The surface that this binder covers is rich in positive charge. Arginines and a lysine line one helix of the target, and further arginines sit on a neighbouring strand and loop, while a turn at one edge presents an asparagine and a glutamate. The target is a bacterial HicA family toxin from a type II toxin-antitoxin system, and the binder is a helical minibinder of 93 residues. All structures and outcomes here are computed, and none is measured in an assay.

Target sequence: MNGRQFIARVRKWARSRNLEVRFVASEGAGSHGTLYAGGRRTTVKDRKKDIGKGLLAKMLTDLGIDREDF

Starting binder: MSLSEEFRQLLDKLEEGEISEDELEEQLERLLAQQTSEQLKQRIRQAIEAVRSARSMSEDDKQDKIYNTLGEIFRLLQEQIKRDAQQAAAQQQ

Folding the sequences together gives this model.
Amino acid sequence: MNGRQFIARVRKWARSRNLEVRFVASEGAGSHGTLYAGGRRTTVKDRKKDIGKGLLAKMLTDLGIDREDF
Amino acid sequence: MSLSEEFRQLLDKLEEGEISEDELEEQLERLLAQQTSEQLKQRIRQAIEAVRSARSMSEDDKQDKIYNTLGEIFRLLQEQIKRDAQQAAAQQQ
């Protein structure tokens, strides 16, 4: 999945749990930014590029999302 | 179906590409017309304004604006509805 799809999936995960999600694009690069969910955060380096399996696992850990629930 | 359930389904459909932003606005207008609670109406008005204000934005900025704002409004709607239900139950005792 790419970064856009990851952000969308986190939003859906959070809506079923009544958690706030916010994506804040970094300065000068609309594809790069920080995804906040439920008081935790992770970096999305490029919304347009696919996320490798290892990086995906790290991002889910950062957000406290159980892979089985994602 | 409850107001919070309908709002959630609209956001899910928008994100899955099943409806457009114009269709979302139309459906929010419909939900607004169905409400009698001024507090719930105000939340829906805030959602409609967010969709309208995002139309002139770039695609990424529009997506960020819509989902950041409507996600917060959805959370506040759920809290308001929960509070109202608790208050109504207490008044019937």

Two binder helices form the starting interface. On helix 1, Asp12, Glu15 and Glu16 make salt bridges with the target's Arg11, Lys12 and Arg15. Helix 4 runs from the target's Arg4 and Arg47, past the strand at Arg22 and Phe23, to the turn at Asn18 and Glu20. Every mutation is in the binder, and each variant is built on and compared with the reference, the best design so far.

## Variant 1: R75E

R75E, on helix 4, is predicted to weaken binding greatly and is not kept. The binder's Arg75 rests against target Glu20, whereas the variant cannot be placed on the target with confidence. A glutamate here would put two carboxylates side by side, so repulsion is a likely cause.

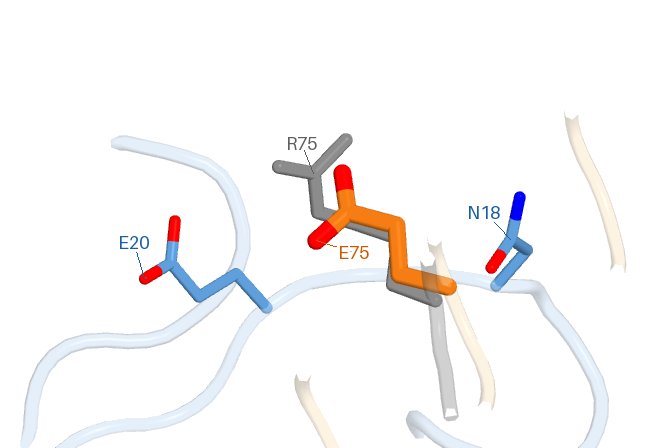
R75E laid onto the reference pose, with the old side chain in gray, the new one in orange, and target Asn18 and Glu20 in blue. Throughout, dashed lines are the polar contacts of just the one model drawn; a bond that most other predictions lack is treated as absent in the text.

## Variant 2: E15F

On helix 1, E15F is predicted to weaken binding, so the reference stands. The binder's Glu15 lies against target Ala8 and Arg11 and forms salt bridges with Arg11 and Arg15. With phenylalanine, no reliable binding arrangement emerges. An aromatic ring can stack on arginine, but it probably cannot make up for the lost charge pairing.

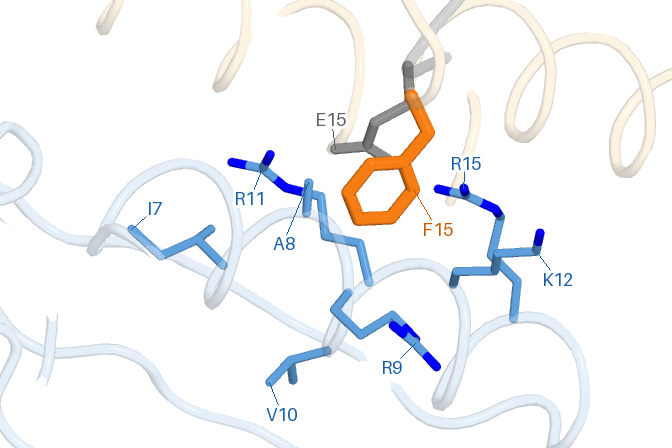
E15F superimposed on the reference pose, near target Ala8, Arg11, Lys12 and Arg15.

## Variant 3: R75K

R75K leaves predicted binding about the same and is not adopted. Where arginine leans on target Glu20, lysine only grazes Glu20 and Asn18. Both are long, positive side chains, and the result suggests that arginine's guanidinium group offers nothing special here.

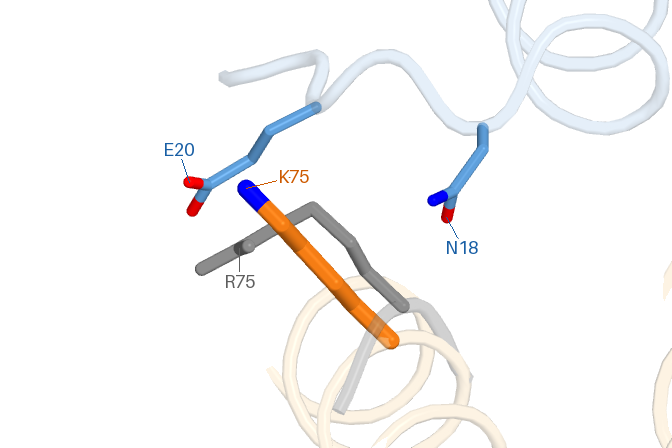
R75K beside target Asn18 and Glu20.

## Variant 4: E79N

With E79N, further along helix 4, predicted binding is essentially unchanged, and the reference stays. The binder's Glu79 hardly reaches target Asn18. Asparagine makes a hydrogen bond to it, and binder Arg75 also settles against it. An exposed hydrogen bond may gain little because it replaces bonds to water.

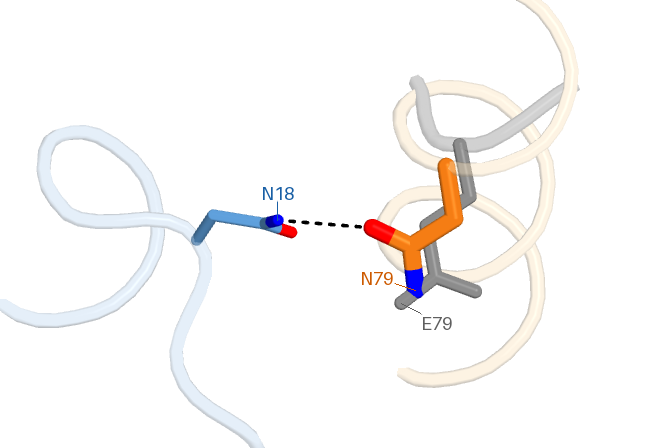
E79N beside target Asn18.

## Variant 5: E15R

The charge reversal E15R is predicted to weaken binding sharply, and glutamate is retained. The salt bridges to target Arg11 and Arg15 are no longer possible, and the model finds no dependable placement. Phenylalanine only removes the negative charge, while arginine presumably adds repulsion from this basic helix.

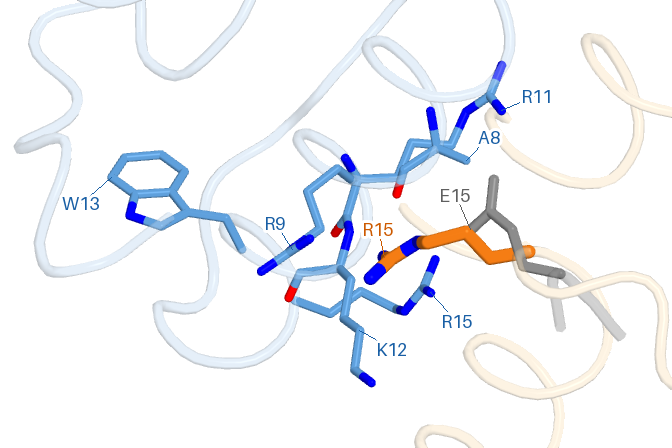
E15R laid onto the reference pose, facing target Ala8, Arg11, Lys12 and Arg15.

## Variant 6: E18K

E18K, in the loop after helix 1, is predicted to strengthen binding greatly, and this variant becomes the reference. Neither side chain holds a lasting contact with the target. Elsewhere, binder Asn68 gains a hydrogen bond to target Arg11, while binder Glu15 and Gln78 lose their packing against target Ala8 and Asn18, respectively. These shifts do not explain so large a gain.

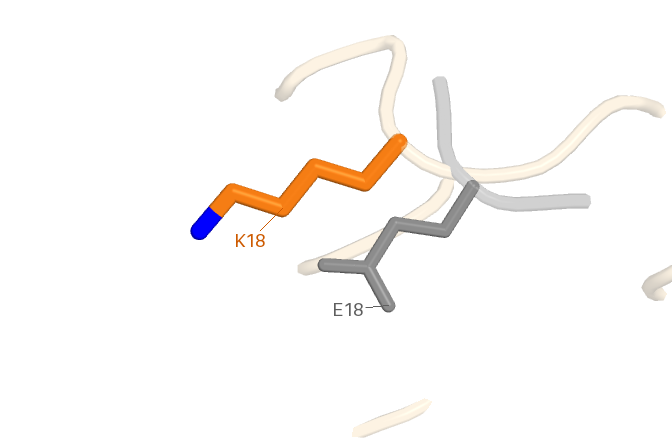
E18K in the binder's loop, with no target residue near enough to draw.

## Variant 7: Q63E

Q63E, on helix 4, is predicted to weaken binding and is set aside. The binder's Gln63 lies against target Arg4 and has a backbone hydrogen bond with target Arg11. Glutamate keeps both contacts and adds salt bridges to target Arg4 and Arg47. The contacts do not account for the loss, and they show that extra salt bridges need not improve a design.

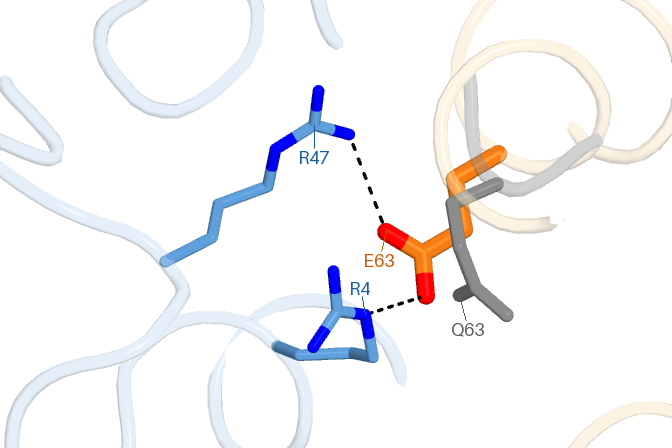
Q63E with target Arg4 and Arg47.

## Variant 8: R75V

R75V is predicted to strengthen binding and joins E18K in the reference. Before the mutation, binder Arg75 only skims target Asn18 and Glu20, whereas valine sits against both. Binder Glu15, Glu72 and Gln78 also gain packing with target Ala8, Glu20 and Asn18, respectively. Binder Asp12 loses contact with target Lys12, and Asn68 gives up its hydrogen bond to target Arg11.

Together, the mutations at position 75 suggest that a compact nonpolar group fits this turn better than a long positive one, and that a negative one is costly.

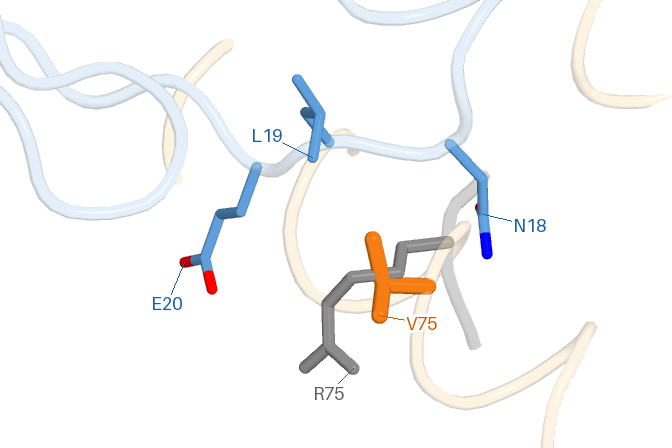
R75V against target Asn18, Leu19 and Glu20.

## Variant 9: F74Y

F74Y adds a hydroxyl to a helix 4 ring and is predicted to weaken binding severely, so phenylalanine stays. The binder's Phe74 brushes target Arg15 and Asn18. Tyrosine keeps no consistent contact, and binder Gln78 loses its packing with Asn18. The hydroxyl may lack room or a partner, although such light contacts hardly explain the size of the effect.

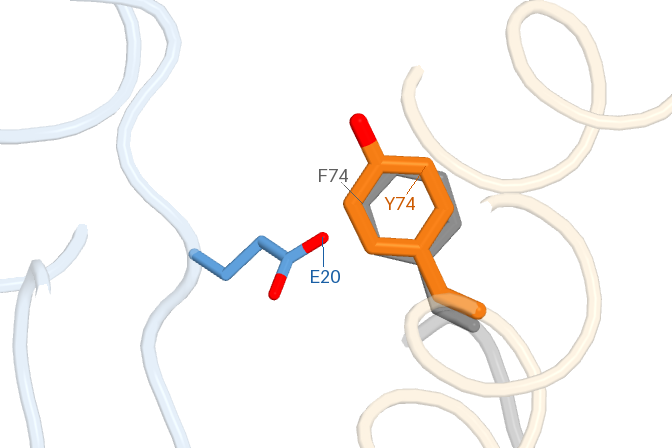
F74Y near target Glu20, with the reference binder laid onto the variant's pose.

## Variant 10: D60K

Early in helix 4, D60K is predicted to weaken binding greatly and is discarded. The binder's Asp60 forms a salt bridge with target Arg4 and rests against target Arg47. The lysine variant has no convincing docked position, probably because a positive charge between these arginines turns attraction into repulsion.

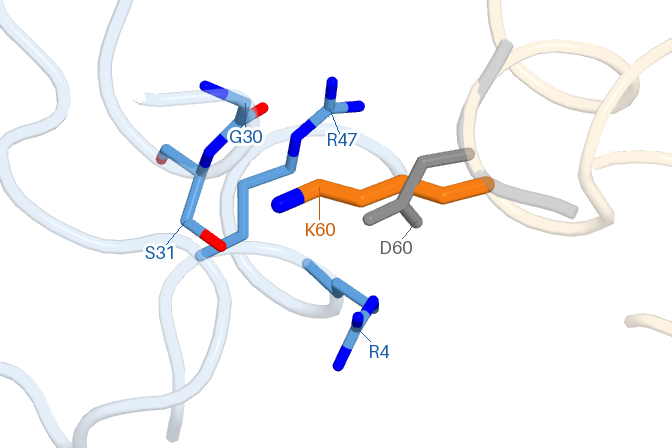
D60K superimposed on the reference pose, among target Arg4, Gly30, Ser31 and Arg47.

## Variant 11: Y67F

Y67F, in the middle of helix 4, is predicted to strengthen binding and is carried forward. Both rings lie against target Arg11, so the contacts do not reveal the reason. One possibility is that phenylalanine keeps the packing without the cost of partly burying a hydroxyl.

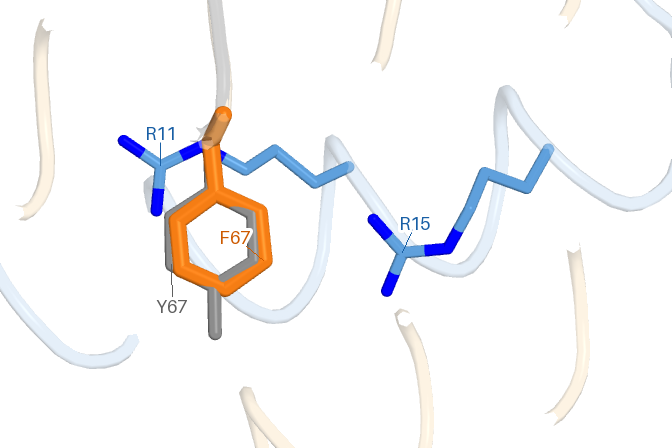
Y67F with target Arg11 and Arg15.

## Variant 12: E15D

E15D makes no appreciable difference to predicted binding, and the reference keeps glutamate. The shorter aspartate stops packing against target Arg11 but still touches Ala8 and preserves the salt bridges to Arg11 and Arg15. Set beside E15F and E15R, this suggests that charge matters more here than length.

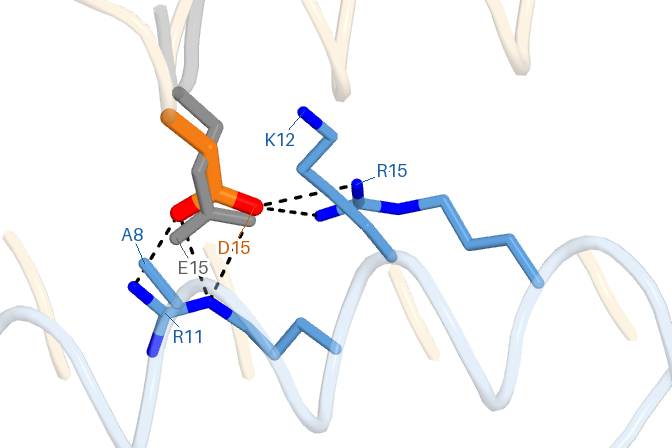
E15D facing target Ala8, Arg11, Lys12 and Arg15.

## Variant 13: R8Y

R8Y, on helix 1, is predicted to weaken binding by a wide margin and is dropped. The binder's Arg8 lies along target Arg15, as arginines can despite their like charges. The variant docks differently, with tyrosine against target Lys58 and Thr61 and hydrogen-bonded to Asp62. These contacts belong to another site, so they do not add to the original interface.

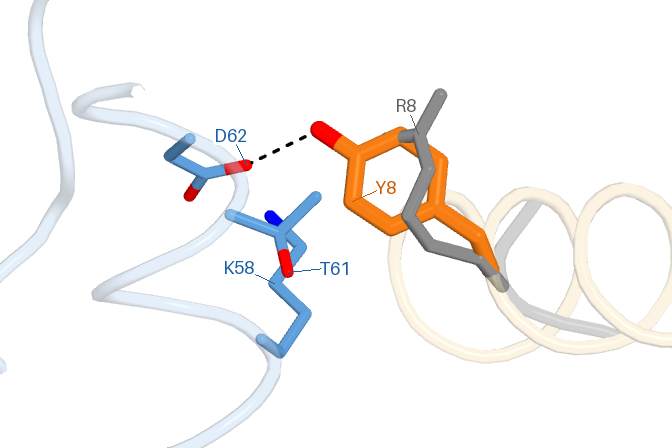
R8Y near target Lys58, Thr61 and Asp62, with the reference binder laid onto the variant's pose.

## Variant 14: N68Y

On helix 4, N68Y is predicted to weaken binding sharply, leaving the reference as it is. The binder's Asn68 contacts target Arg22 and hydrogen-bonds to the backbone of Phe23. With tyrosine, the binder's position becomes uncertain. A small amide suits an exposed strand edge, where a bulky ring probably cannot fit or make the same bond.

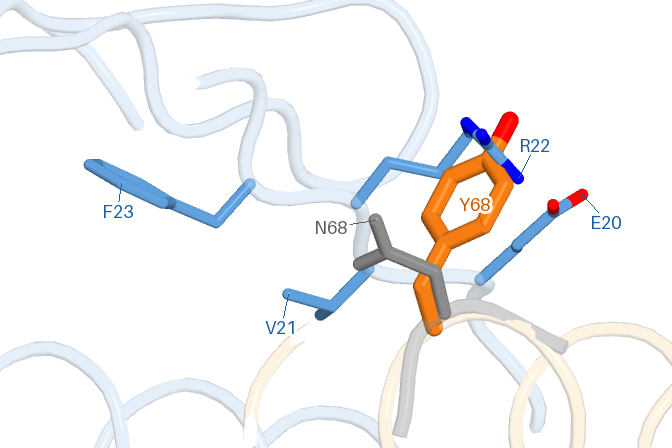
N68Y laid onto the reference pose, along target Glu20, Val21, Arg22 and Phe23.

## Variant 15: D12Q and D64F

Together, D12Q and D64F are predicted to weaken binding greatly, and neither is kept. In the reference, binder Asp12 pairs with target Arg15, and binder Asp64 with target Arg47. The variant sits differently, its glutamine hydrogen-bonding to target Lys58 and its phenylalanine touching target Lys49 and Asp50. Losing a salt bridge on each helix plausibly unseats the binder, but the two effects cannot be separated.

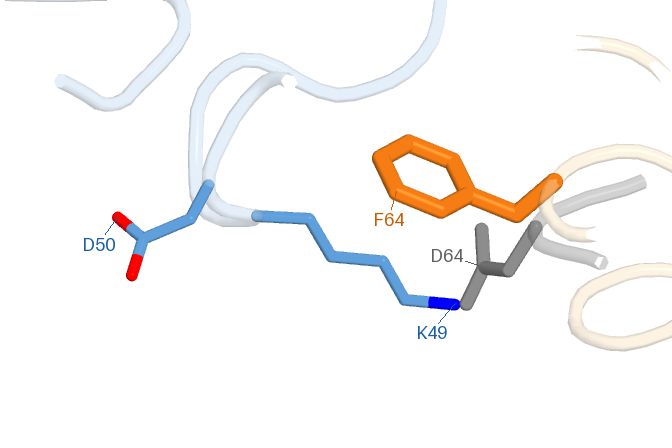
D64F near target Lys49 and Asp50, with the reference binder laid onto the variant's pose.

## Variant 16: E15K and E72D

The pair E15K and E72D is predicted to weaken binding and is not adopted. In the reference, binder Glu15 bridges target Arg11 and Arg15, and binder Glu72 lies against the like-charged target Glu20. In the variant's altered pose, the lysine meets target Tyr36 and the aspartate pairs with target Arg40. Losing the acid at position 15 would fit the earlier results, though neither mutation is tested alone.

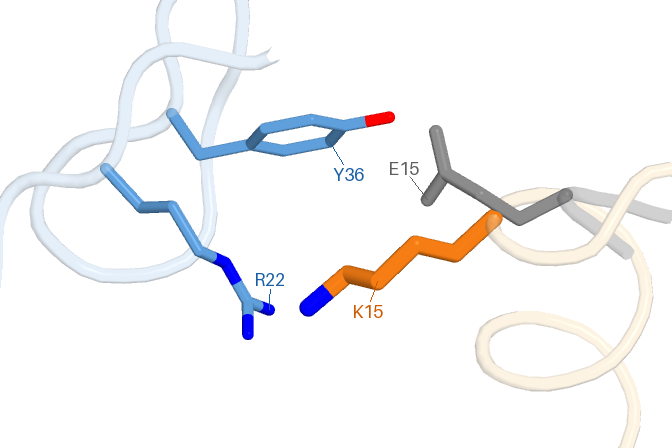
E15K near target Arg22 and Tyr36, with the reference binder laid onto the variant's pose.

## Variant 17: Q63E and E72R

Combining Q63E with E72R is predicted to strengthen binding, and both enter the reference. The binder's Gln63, now only in faint contact with target Arg11, becomes a glutamate that forms salt bridges with target Arg4 and Arg11. At position 72, arginine still rests against target Glu20 but removes the pairing of like charges.

Relief of that repulsion may help. However, E72R is never tested alone, and the unfavourable result for Q63E precedes R75V and Y67F, so the gain belongs to the pair.

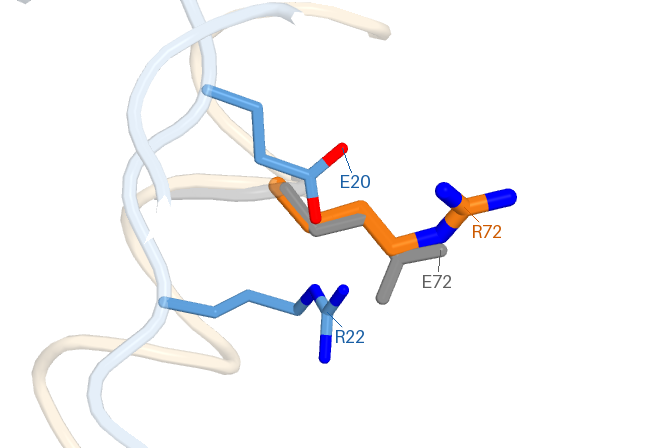
E72R with target Glu20 and Arg22.

## Variant 18: R8W

R8W is predicted to weaken binding, so arginine remains. Tryptophan keeps the contact with target Arg15 and also reaches Ser16, but binder Glu15 no longer packs against target Arg11. As with tyrosine, an aromatic ring seems to suit this position less well than a flexible arginine.

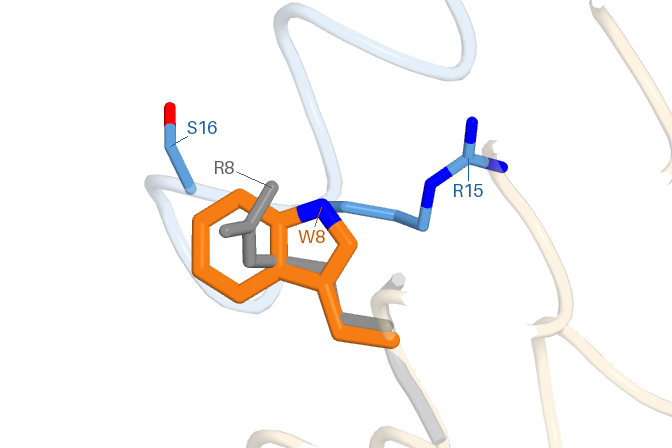
R8W beside target Arg15 and Ser16.

## Variant 19: D64G

D64G is predicted to weaken binding severely and is rejected. The binder's Asp64 forms a salt bridge with target Arg47, whereas glycine makes no stable contact, and binder Asp60 also loses its packing with Arg47. The missing charge pair is a likely cause, and glycine's flexibility may loosen helix 4 as well.

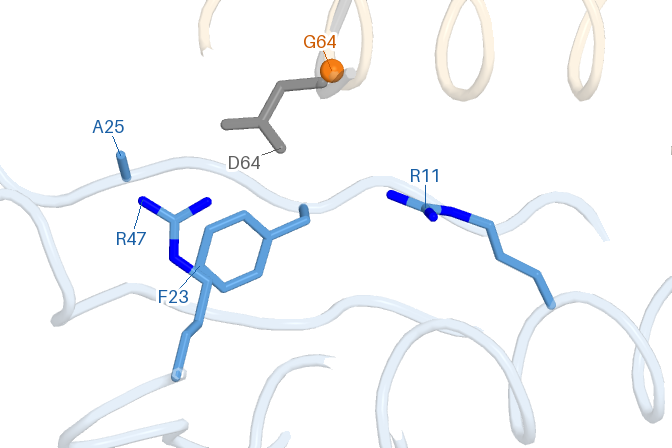
D64G with target Arg11, Phe23, Ala25 and Arg47.

## What the target wants from a binder

The best design is variant 17, which carries E18K, Q63E, Y67F, E72R and R75V and is predicted to bind far more strongly than the starting binder.

Final binder: MSLSEEFRQLLDKLEEGKISEDELEEQLERLLAQQTSEQLKQRIRQAIEAVRSARSMSEDDKEDKIFNTLGRIFVLLQEQIKRDAQQAAAQQQ

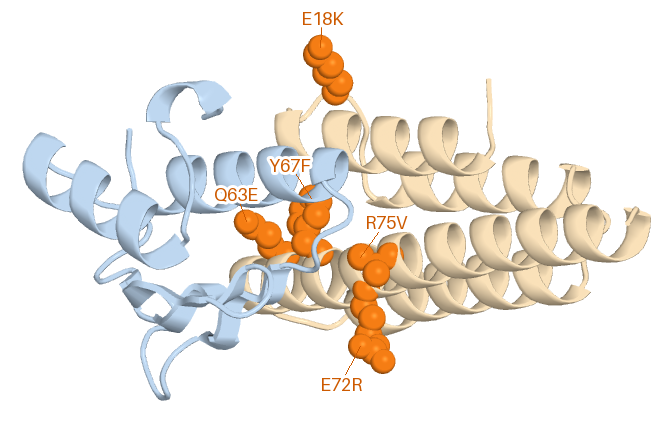
The final complex, with the target in pale blue, the binder in pale orange and the side chains that differ from the start as orange spheres.

The predictions favour acidic side chains opposite the target's basic patches. On helix 1, Asp12, Glu15 and Glu16 meet target Arg11, Lys12 and Arg15, and either acid serves at position 15. On helix 4, Asp60 and Asp64 engage target Arg4 and Arg47. Binder Glu63 joins this network, although it is favoured only in the variant that also carries Arg72.

Elsewhere, the predictions favour phenylalanine over tyrosine at binder positions 67 and 74, against target Arg11 and Arg15. They also favour a small amide at 68 for the backbone of target Phe23, and arginine over aromatics at 8. Near target Glu20 the charge preference changes, and the best design has arginine at 72 and a compact valine at 75. Lysine at binder position 18 is strongly favoured for reasons the contacts leave open.

The changes to avoid, on these predictions, are positive charge at binder positions 15 or 60, negative charge at 75, loss of the acid at 15 or 64, and a bulky ring at 68.